# Side-chain replacements in a minibinder against the archaeal resolvase Hjc

The starting design was a 72-residue minibinder that laid a short strand, its flanking loops and its third helix against Hjc, a Holliday junction resolvase from Euryarchaeota. All structures and effects described here were computed by prediction, not measured.

Target sequence: MTANRSAGVHGSPRRSGRKSSRKHYNRYHQRGRAIEVMASRLLERKGYRVIRSVRYTNGVHLVAWCDWAPPLFVHVRRRKKLVKTPGEVAASWPGEVAALKAIPRWDSMSVQLWIYAGRTFGWQYFEIFPSAVMEVEGVVA

Starting binder: SELARRLRVMRFGLWIEPGEGGYEAEEKKKAKELSKELNKIKKVKDLKEKLKLLDEWRAKVKEFKKVLRAQN

Here is the predicted structure of the unmutated complex.
Amino acid sequence: MTANRSAGVHGSPRRSGRKSSRKHYNRYHQRGRAIEVMASRLLERKGYRVIRSVRYTNGVHLVAWCDWAPPLFVHVRRRKKLVKTPGEVAASWPGEVAALKAIPRWDSMSVQLWIYAGRTFGWQYFEIFPSAVMEVEGVVA
Amino acid sequence: SELARRLRVMRFGLWIEPGEGGYEAEEKKKAKELSKELNKIKKVKDLKEKLKLLDEWRAKVKEFKKVLRAQN
Repeated sequence: MTANRSAGVHGSPRRSGRKSSRKHYNRYHQRGRAIEVMASRLLERKGYRVIRSVRYTNGVHLVAWCDWAPPLFVHVRRRKKLVKTPGEVAASWPGEVAALKAIPRWDSMSVQLWIYAGRTFGWQYFEIFPSAVMEVEGVVA
Repeated sequence: SELARRLRVMRFGLWIEPGEGGYEAEEKKKAKELSKELNKIKKVKDLKEKLKLLDEWRAKVKEFKKVLRAQN
């Protein structure tokens, strides 16, 4: 009489490329989604209607429009510290800036990169032109 | 208060990608002029005058942006 048992009854904590991928995906997208939601709420308070992108074509996170201003295309980022110059934006996010520069332009549309630097410093706003980056005062009142 | 917040110093600056052919020294000069004008407006004490000057400055920036967008 021989007792067979699955001595290997043990949870391998790393079984779980799927679990690990799902947890990493959730944390990453939760932080990114939170800043997008915050930006969309800011735009809505200013009177914009907002669509949140699903695929992030050309890096666009939000598209917004209203009665008194041209359509706005927004990419959002988070930093702990303020960016000092528009050139630092281009240096810090070169791929994202390049993708935004590549958006075909109409005379009236605005393409922007926003940076949230925490509650103390708030938002910085940069307009992305085909060959330039400009710090702007934010959403037009 | 909220009005004081709307009058807070605004940031303005322009970086032009090196080697691009669309923007000339003229656009760089204009950006410096707009920055100097804003710095003067920040020092204005009279609230009504400051708001008027800010609105005029904002209109100039809006026109300048049209120039920057039109260059390909």

Binder Gly13, Trp15 and Glu17 made backbone hydrogen bonds with target Glu135, Val133 and Ser131, respectively. Binder Phe12, Leu14 and Phe64 gathered around target Met134, while Lys65, Leu68 and Arg69 covered target Phe129. Salt bridges joined binder Arg11 to target Glu135, Glu17 to target Lys101, Arg58 to target Glu137, and both Lys65 and Arg69 to target Glu127.

Each mutant carried one binder replacement and was compared with its parent, the best design so far, here called the incumbent.

## 1. p.Leu68Glu

As far as predicted binding went, p.Leu68Glu was strongly detrimental. The leucine, in helix 3, had rested against target Phe129. The mutant could not be placed reliably, so its contacts were unknown, but a carboxylate probably suited neither that aromatic ring nor the acidic target Glu127 nearby. Leucine stayed.

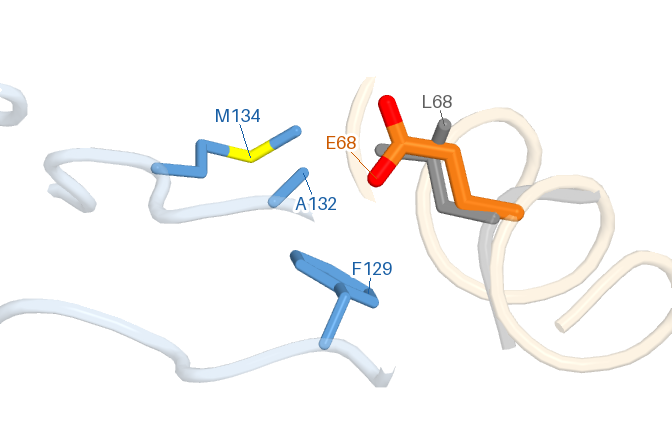
The p.Leu68Glu mutant laid onto the earlier pose, with the old side chain gray, the new one orange, and target Phe129, Ala132 and Met134 blue. In every panel, a dashed line is a polar contact in that particular model; a bond that most other predictions lack is treated as absent in the text.

## 2. p.Lys65Tyr

On a quick pass, p.Lys65Tyr seemed neutral for modelled binding. In helix 3, tyrosine traded lysine's salt bridge with target Glu127 for a hydrogen bond and packing, kept target Phe129 and Met134, and reached Ala141. Meanwhile, binder Arg69 lost its salt bridge and Phe129 contact but bonded to the backbone of target Asp107. Gains and losses may have cancelled, and the incumbent stood.

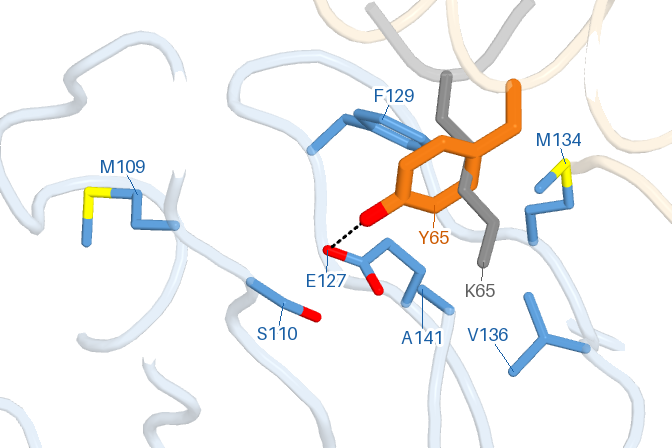
Replacement p.Lys65Tyr beside target Glu127, Phe129, Met134 and Ala141.

## 3. p.Lys65Arg

Between p.Lys65Arg and the incumbent, the predicted binding advantage went to the mutant. Arginine preserved the salt bridge to target Glu127 and the contacts with Phe129 and Met134, and extended to Val136 and Ala141. Its longer side chain apparently covered more nonpolar surface without giving up the charge pair. This mutant became the incumbent.

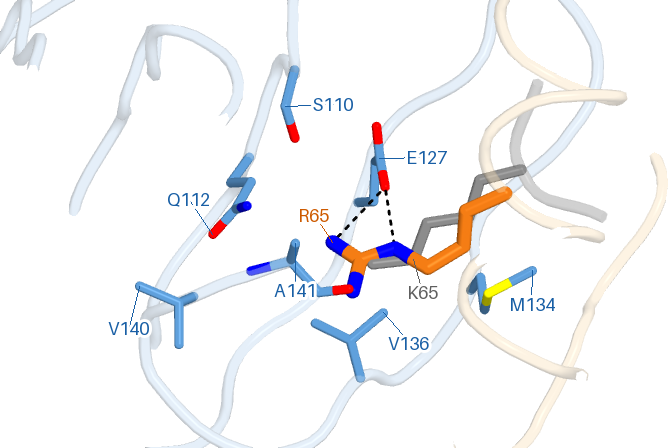
Replacement p.Lys65Arg with target Glu127, Met134, Val136 and Ala141.

## 4. p.Gly13Glu

The computed consequence of p.Gly13Glu was preserved binding. This loop position lost its backbone hydrogen bond to target Glu135 and met Pro86 instead. Binder Arg11 also let go of Glu135, and binder Asn72 left target Pro130, while binder Met10 settled along target residues 135 to 137, perhaps compensating. Glycine was retained.

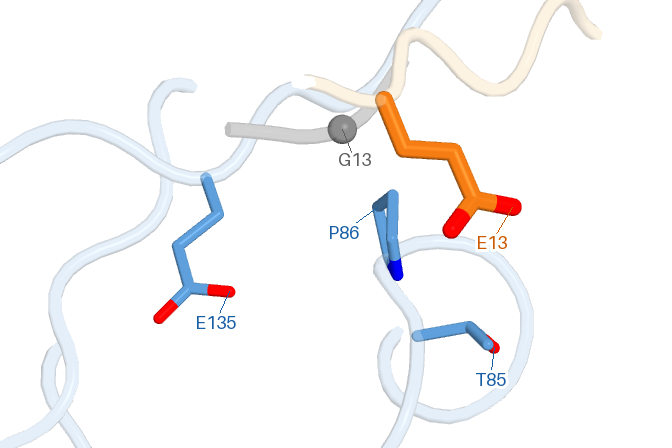
Replacement p.Gly13Glu near target Thr85, Pro86 and Glu135.

## 5. p.Trp15Leu

For binding to the target, p.Trp15Leu was predicted to be neutral. From the binder's strand, tryptophan had touched target Pro86, Gly87, Ala90 and Val133 and made a backbone hydrogen bond with Val133. Leucine kept only the Pro86 contact. The contacts did not explain why this loss was tolerated. Tryptophan remained.

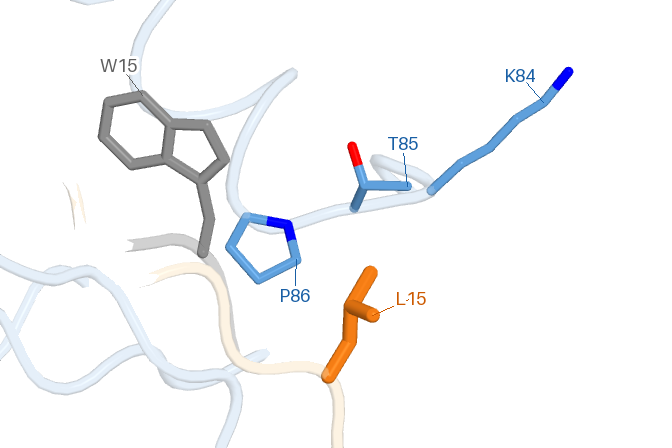
Replacement p.Trp15Leu, with the old binder laid onto the new pose, beside target Lys84, Thr85 and Pro86.

## 6. p.Arg69Trp

Where modelled binding was concerned, p.Arg69Trp was highly detrimental. Tryptophan in helix 3 still lay against target Phe129 and reached Arg105, but the salt bridge to Glu127 was gone. Among other shifts, binder Arg65 left target Val136, and binder Arg6 approached the like-charged target Lys46. Both the missing charge and the added bulk may have contributed. The mutant was dropped.

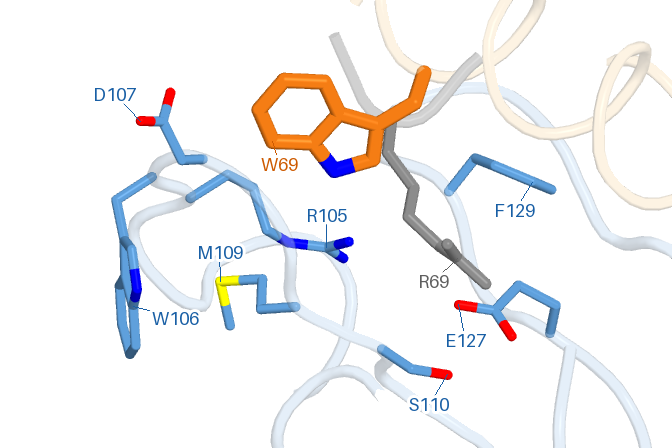
Replacement p.Arg69Trp among target Arg105, Glu127 and Phe129.

## 7. p.Asn72Met

At a glance, p.Asn72Met seemed to leave predicted binding unchanged. The binder's last residue touched target Pro130 as either asparagine or methionine, so the more hydrophobic side chain found no new partner. The incumbent was kept.

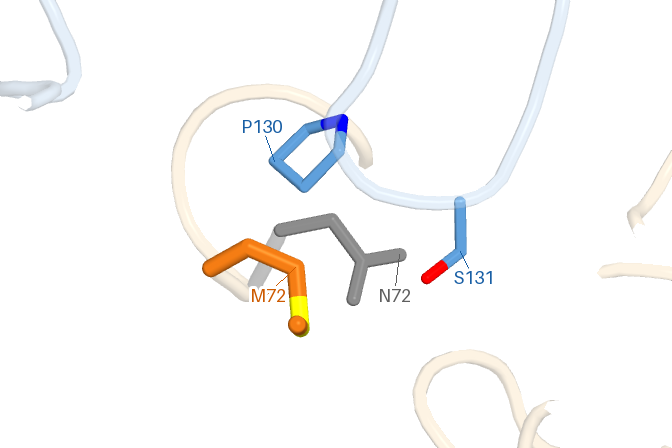
Replacement p.Asn72Met next to target Pro130 and Ser131.

## 8. p.Phe12Ile

Against p.Phe12Ile, the incumbent held the advantage in expected binding. Both side chains reached target Met134 from the loop before the strand. Elsewhere, binder Glu20 gained a hydrogen bond to target Ser131 as binder Glu17 stopped packing there. A broad ring plausibly fitted the methionine better than a smaller, branched side chain did. Phenylalanine stayed.

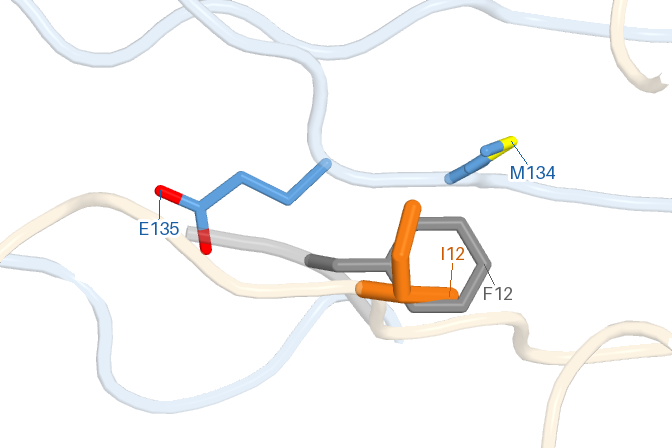
Replacement p.Phe12Ile beside target Met134 and Glu135.

## 9. p.Arg69Tyr

The predicted consequence of p.Arg69Tyr was greatly weakened binding. Tyrosine contacted target Phe129 and Glu127, but offered the glutamate a hydrogen bond in place of a salt bridge. Together with the tryptophan result, this suggested that an uncharged aromatic could not stand in for the flexible, positive arginine near the end of helix 3. Arginine was retained.

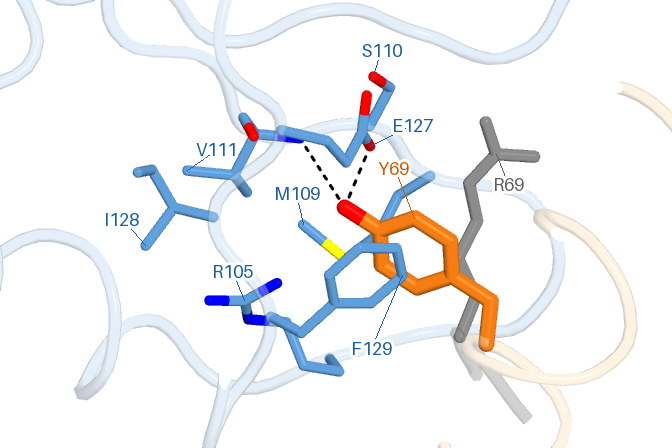
Replacement p.Arg69Tyr with target Arg105, Glu127 and Phe129.

## 10. p.Arg65Glu

For modelled binding to Hjc, p.Arg65Glu was detrimental. Glutamate kept only the contact with target Met134, losing Phe129, Val136, Ala141 and the Glu127 salt bridge. Shorter reach and repulsion from Glu127 were the likely causes, and a new hydrogen bond from binder Arg69 to the backbone of target Met109 did not make up the difference. The incumbent stood.

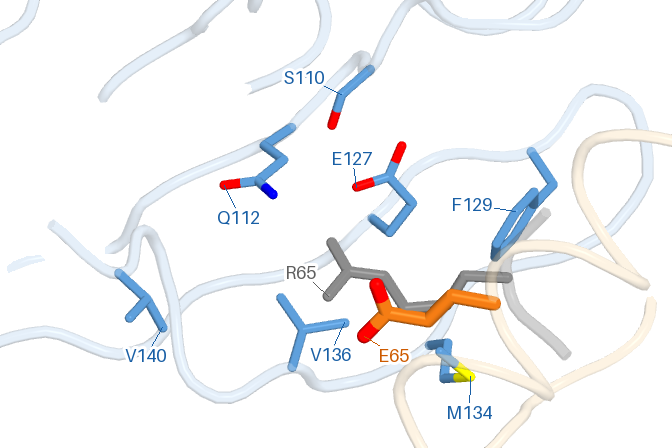
Replacement p.Arg65Glu near target Glu127, Phe129, Met134 and Val136.

## 11. p.Arg11Met

As far as computed binding went, p.Arg11Met was detrimental. The loop arginine had lain against target Glu135 and formed a salt bridge with it, whereas methionine found no lasting partner. Charge therefore seemed to be what held this side chain to the target. Arginine remained.

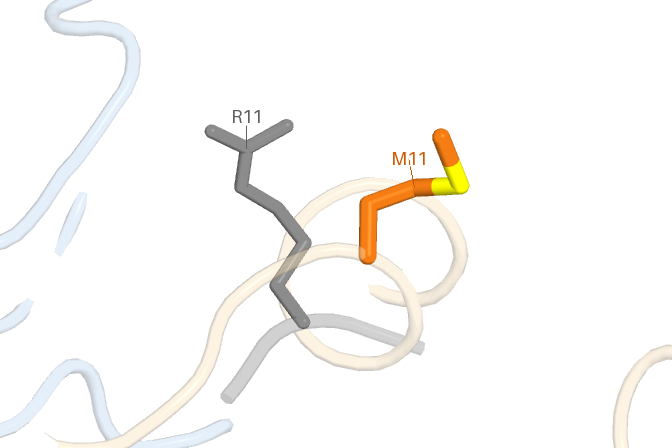
Replacement p.Arg11Met, with the old binder laid onto the new pose and no target residue close enough to draw.

## 12. p.Phe12Ala

On a quick reading, p.Phe12Ala seemed to hurt predicted binding. Alanine made no consistent contact with target Met134, and neighbouring binder Arg11 lost its packing against target Glu135. As with isoleucine, the result pointed to a need for a large side chain over the methionine. The replacement was discarded.

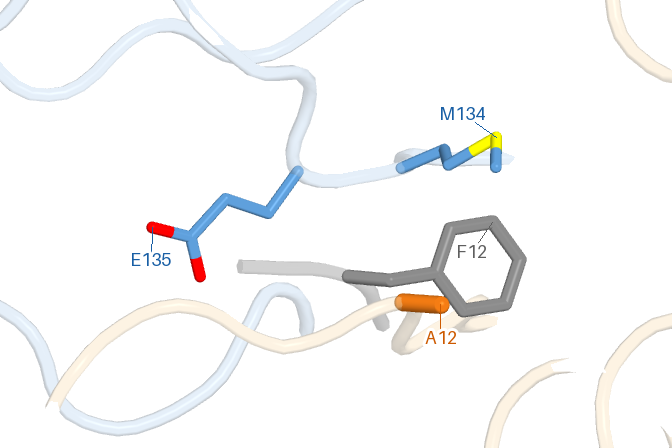
Replacement p.Phe12Ala with target Met134 and Glu135.

## 13. p.Asn72Trp

In modelled binding, p.Asn72Trp and the incumbent tied. Tryptophan kept the contact with target Pro130 and added Arg105 and Trp106. Extra contact may have been worth little at a chain end, where residues tend to be mobile. Asparagine stayed.

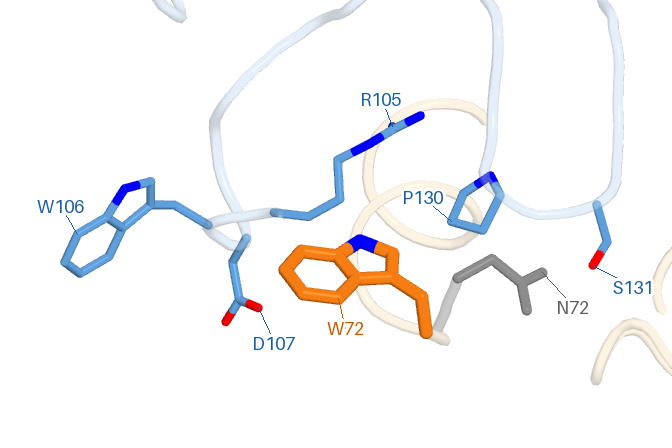
Replacement p.Asn72Trp beside target Arg105, Trp106 and Pro130.

## 14. p.Arg58Asn

The expected consequence of p.Arg58Asn was preserved binding. In helix 3, arginine's packing and salt bridge with target Glu137 gave way to a hydrogen bond, while binder Lys62 gained contact with target Ala141. Either these changes balanced or that salt bridge contributed little. The mutant was not carried forward.

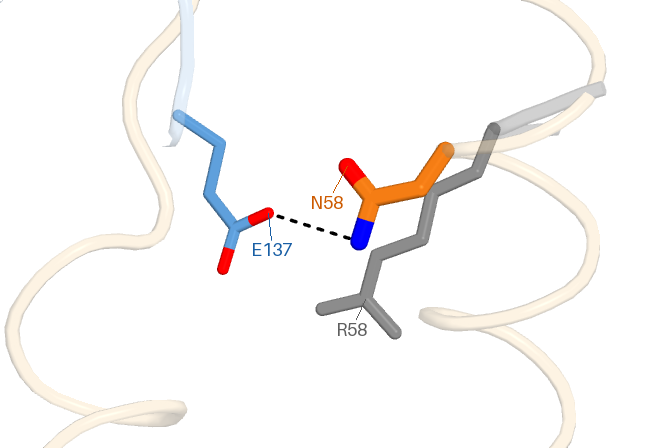
Replacement p.Arg58Asn next to target Glu137.

## 15. p.Met10Pro

For binding to the target, p.Met10Pro was predicted to be strongly beneficial. Methionine had only grazed target Glu137 in the incumbent, whereas proline sat against it. That modest change hardly explained so large a gain. Proline restricts the backbone and may have steadied the loop carrying binder Arg11, Phe12 and Gly13. This mutant became the incumbent.

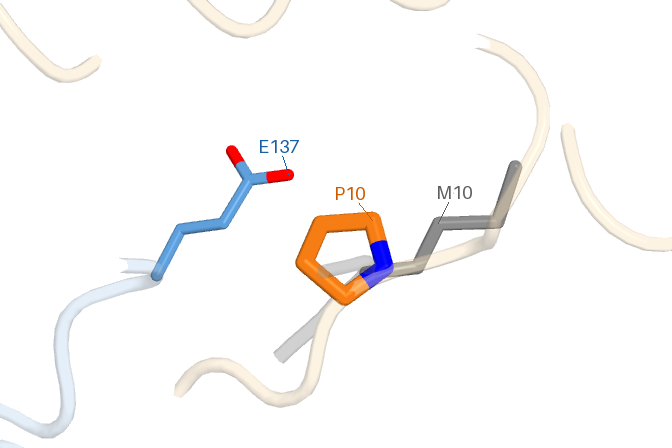
Replacement p.Met10Pro beside target Glu137.

## 16. p.Leu68Lys

As for predicted binding, p.Leu68Lys was neutral. Lysine maintained the contact with target Phe129, presumably through its hydrocarbon stem. Binder Arg69 gained packing against target Ser110 and Glu127, and binder Glu20 against target Ser131, while binder Glu17 and Tyr23 lost some. The contrast with glutamate, although that was tried in an earlier background, suggested that negative charge or shorter reach was the problem here. Leucine was kept.

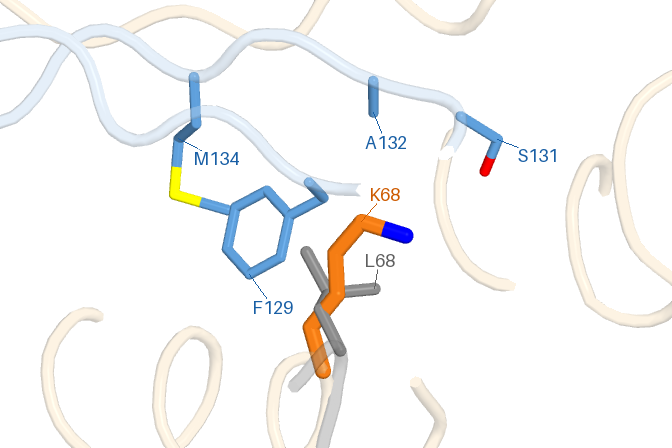
Replacement p.Leu68Lys near target Phe129, Ser131, Ala132 and Met134.

## The final design and what Hjc wanted

The best design carried p.Lys65Arg and p.Met10Pro. It ranked far above the start in predicted binding, and its interface was modelled with confidence.

Final binder: SELARRLRVPRFGLWIEPGEGGYEAEEKKKAKELSKELNKIKKVKDLKEKLKLLDEWRAKVKEFRKVLRAQN

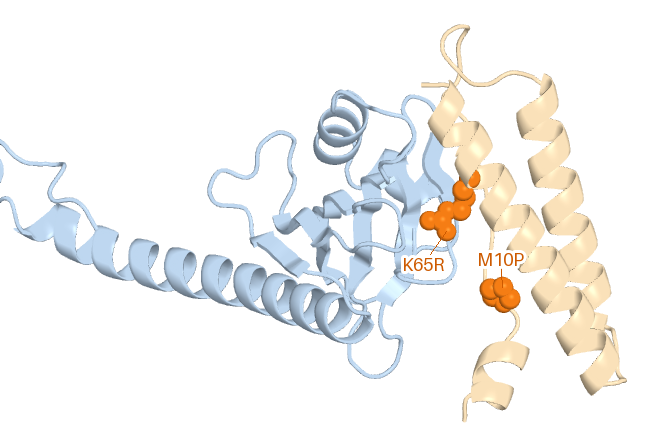
The whole final complex, with the target pale blue, the binder pale orange and the side chains that differ from the start as orange spheres.

The predictions favored a binder that covered target Phe129 and Met134 and met the neighbouring glutamates with positive charge. In the binder's loop, that meant proline at 10 against target Glu137, arginine at 11 for Glu135, and phenylalanine at 12 over Met134. In helix 3, it meant arginines at 65 and 69 for target Glu127, with leucine or lysine at 68 against Phe129. Binder Leu14, Glu17, Tyr23 and Phe64 also lined the interface but were never varied.

The predictions disfavored glutamate at binder position 65 or 68, aromatics at 69, smaller side chains at 12, and removal of the charge at 11. Positions 13, 15, 58 and 72 tolerated the replacements tried without improving, so added contact alone was a poor guide to predicted binding.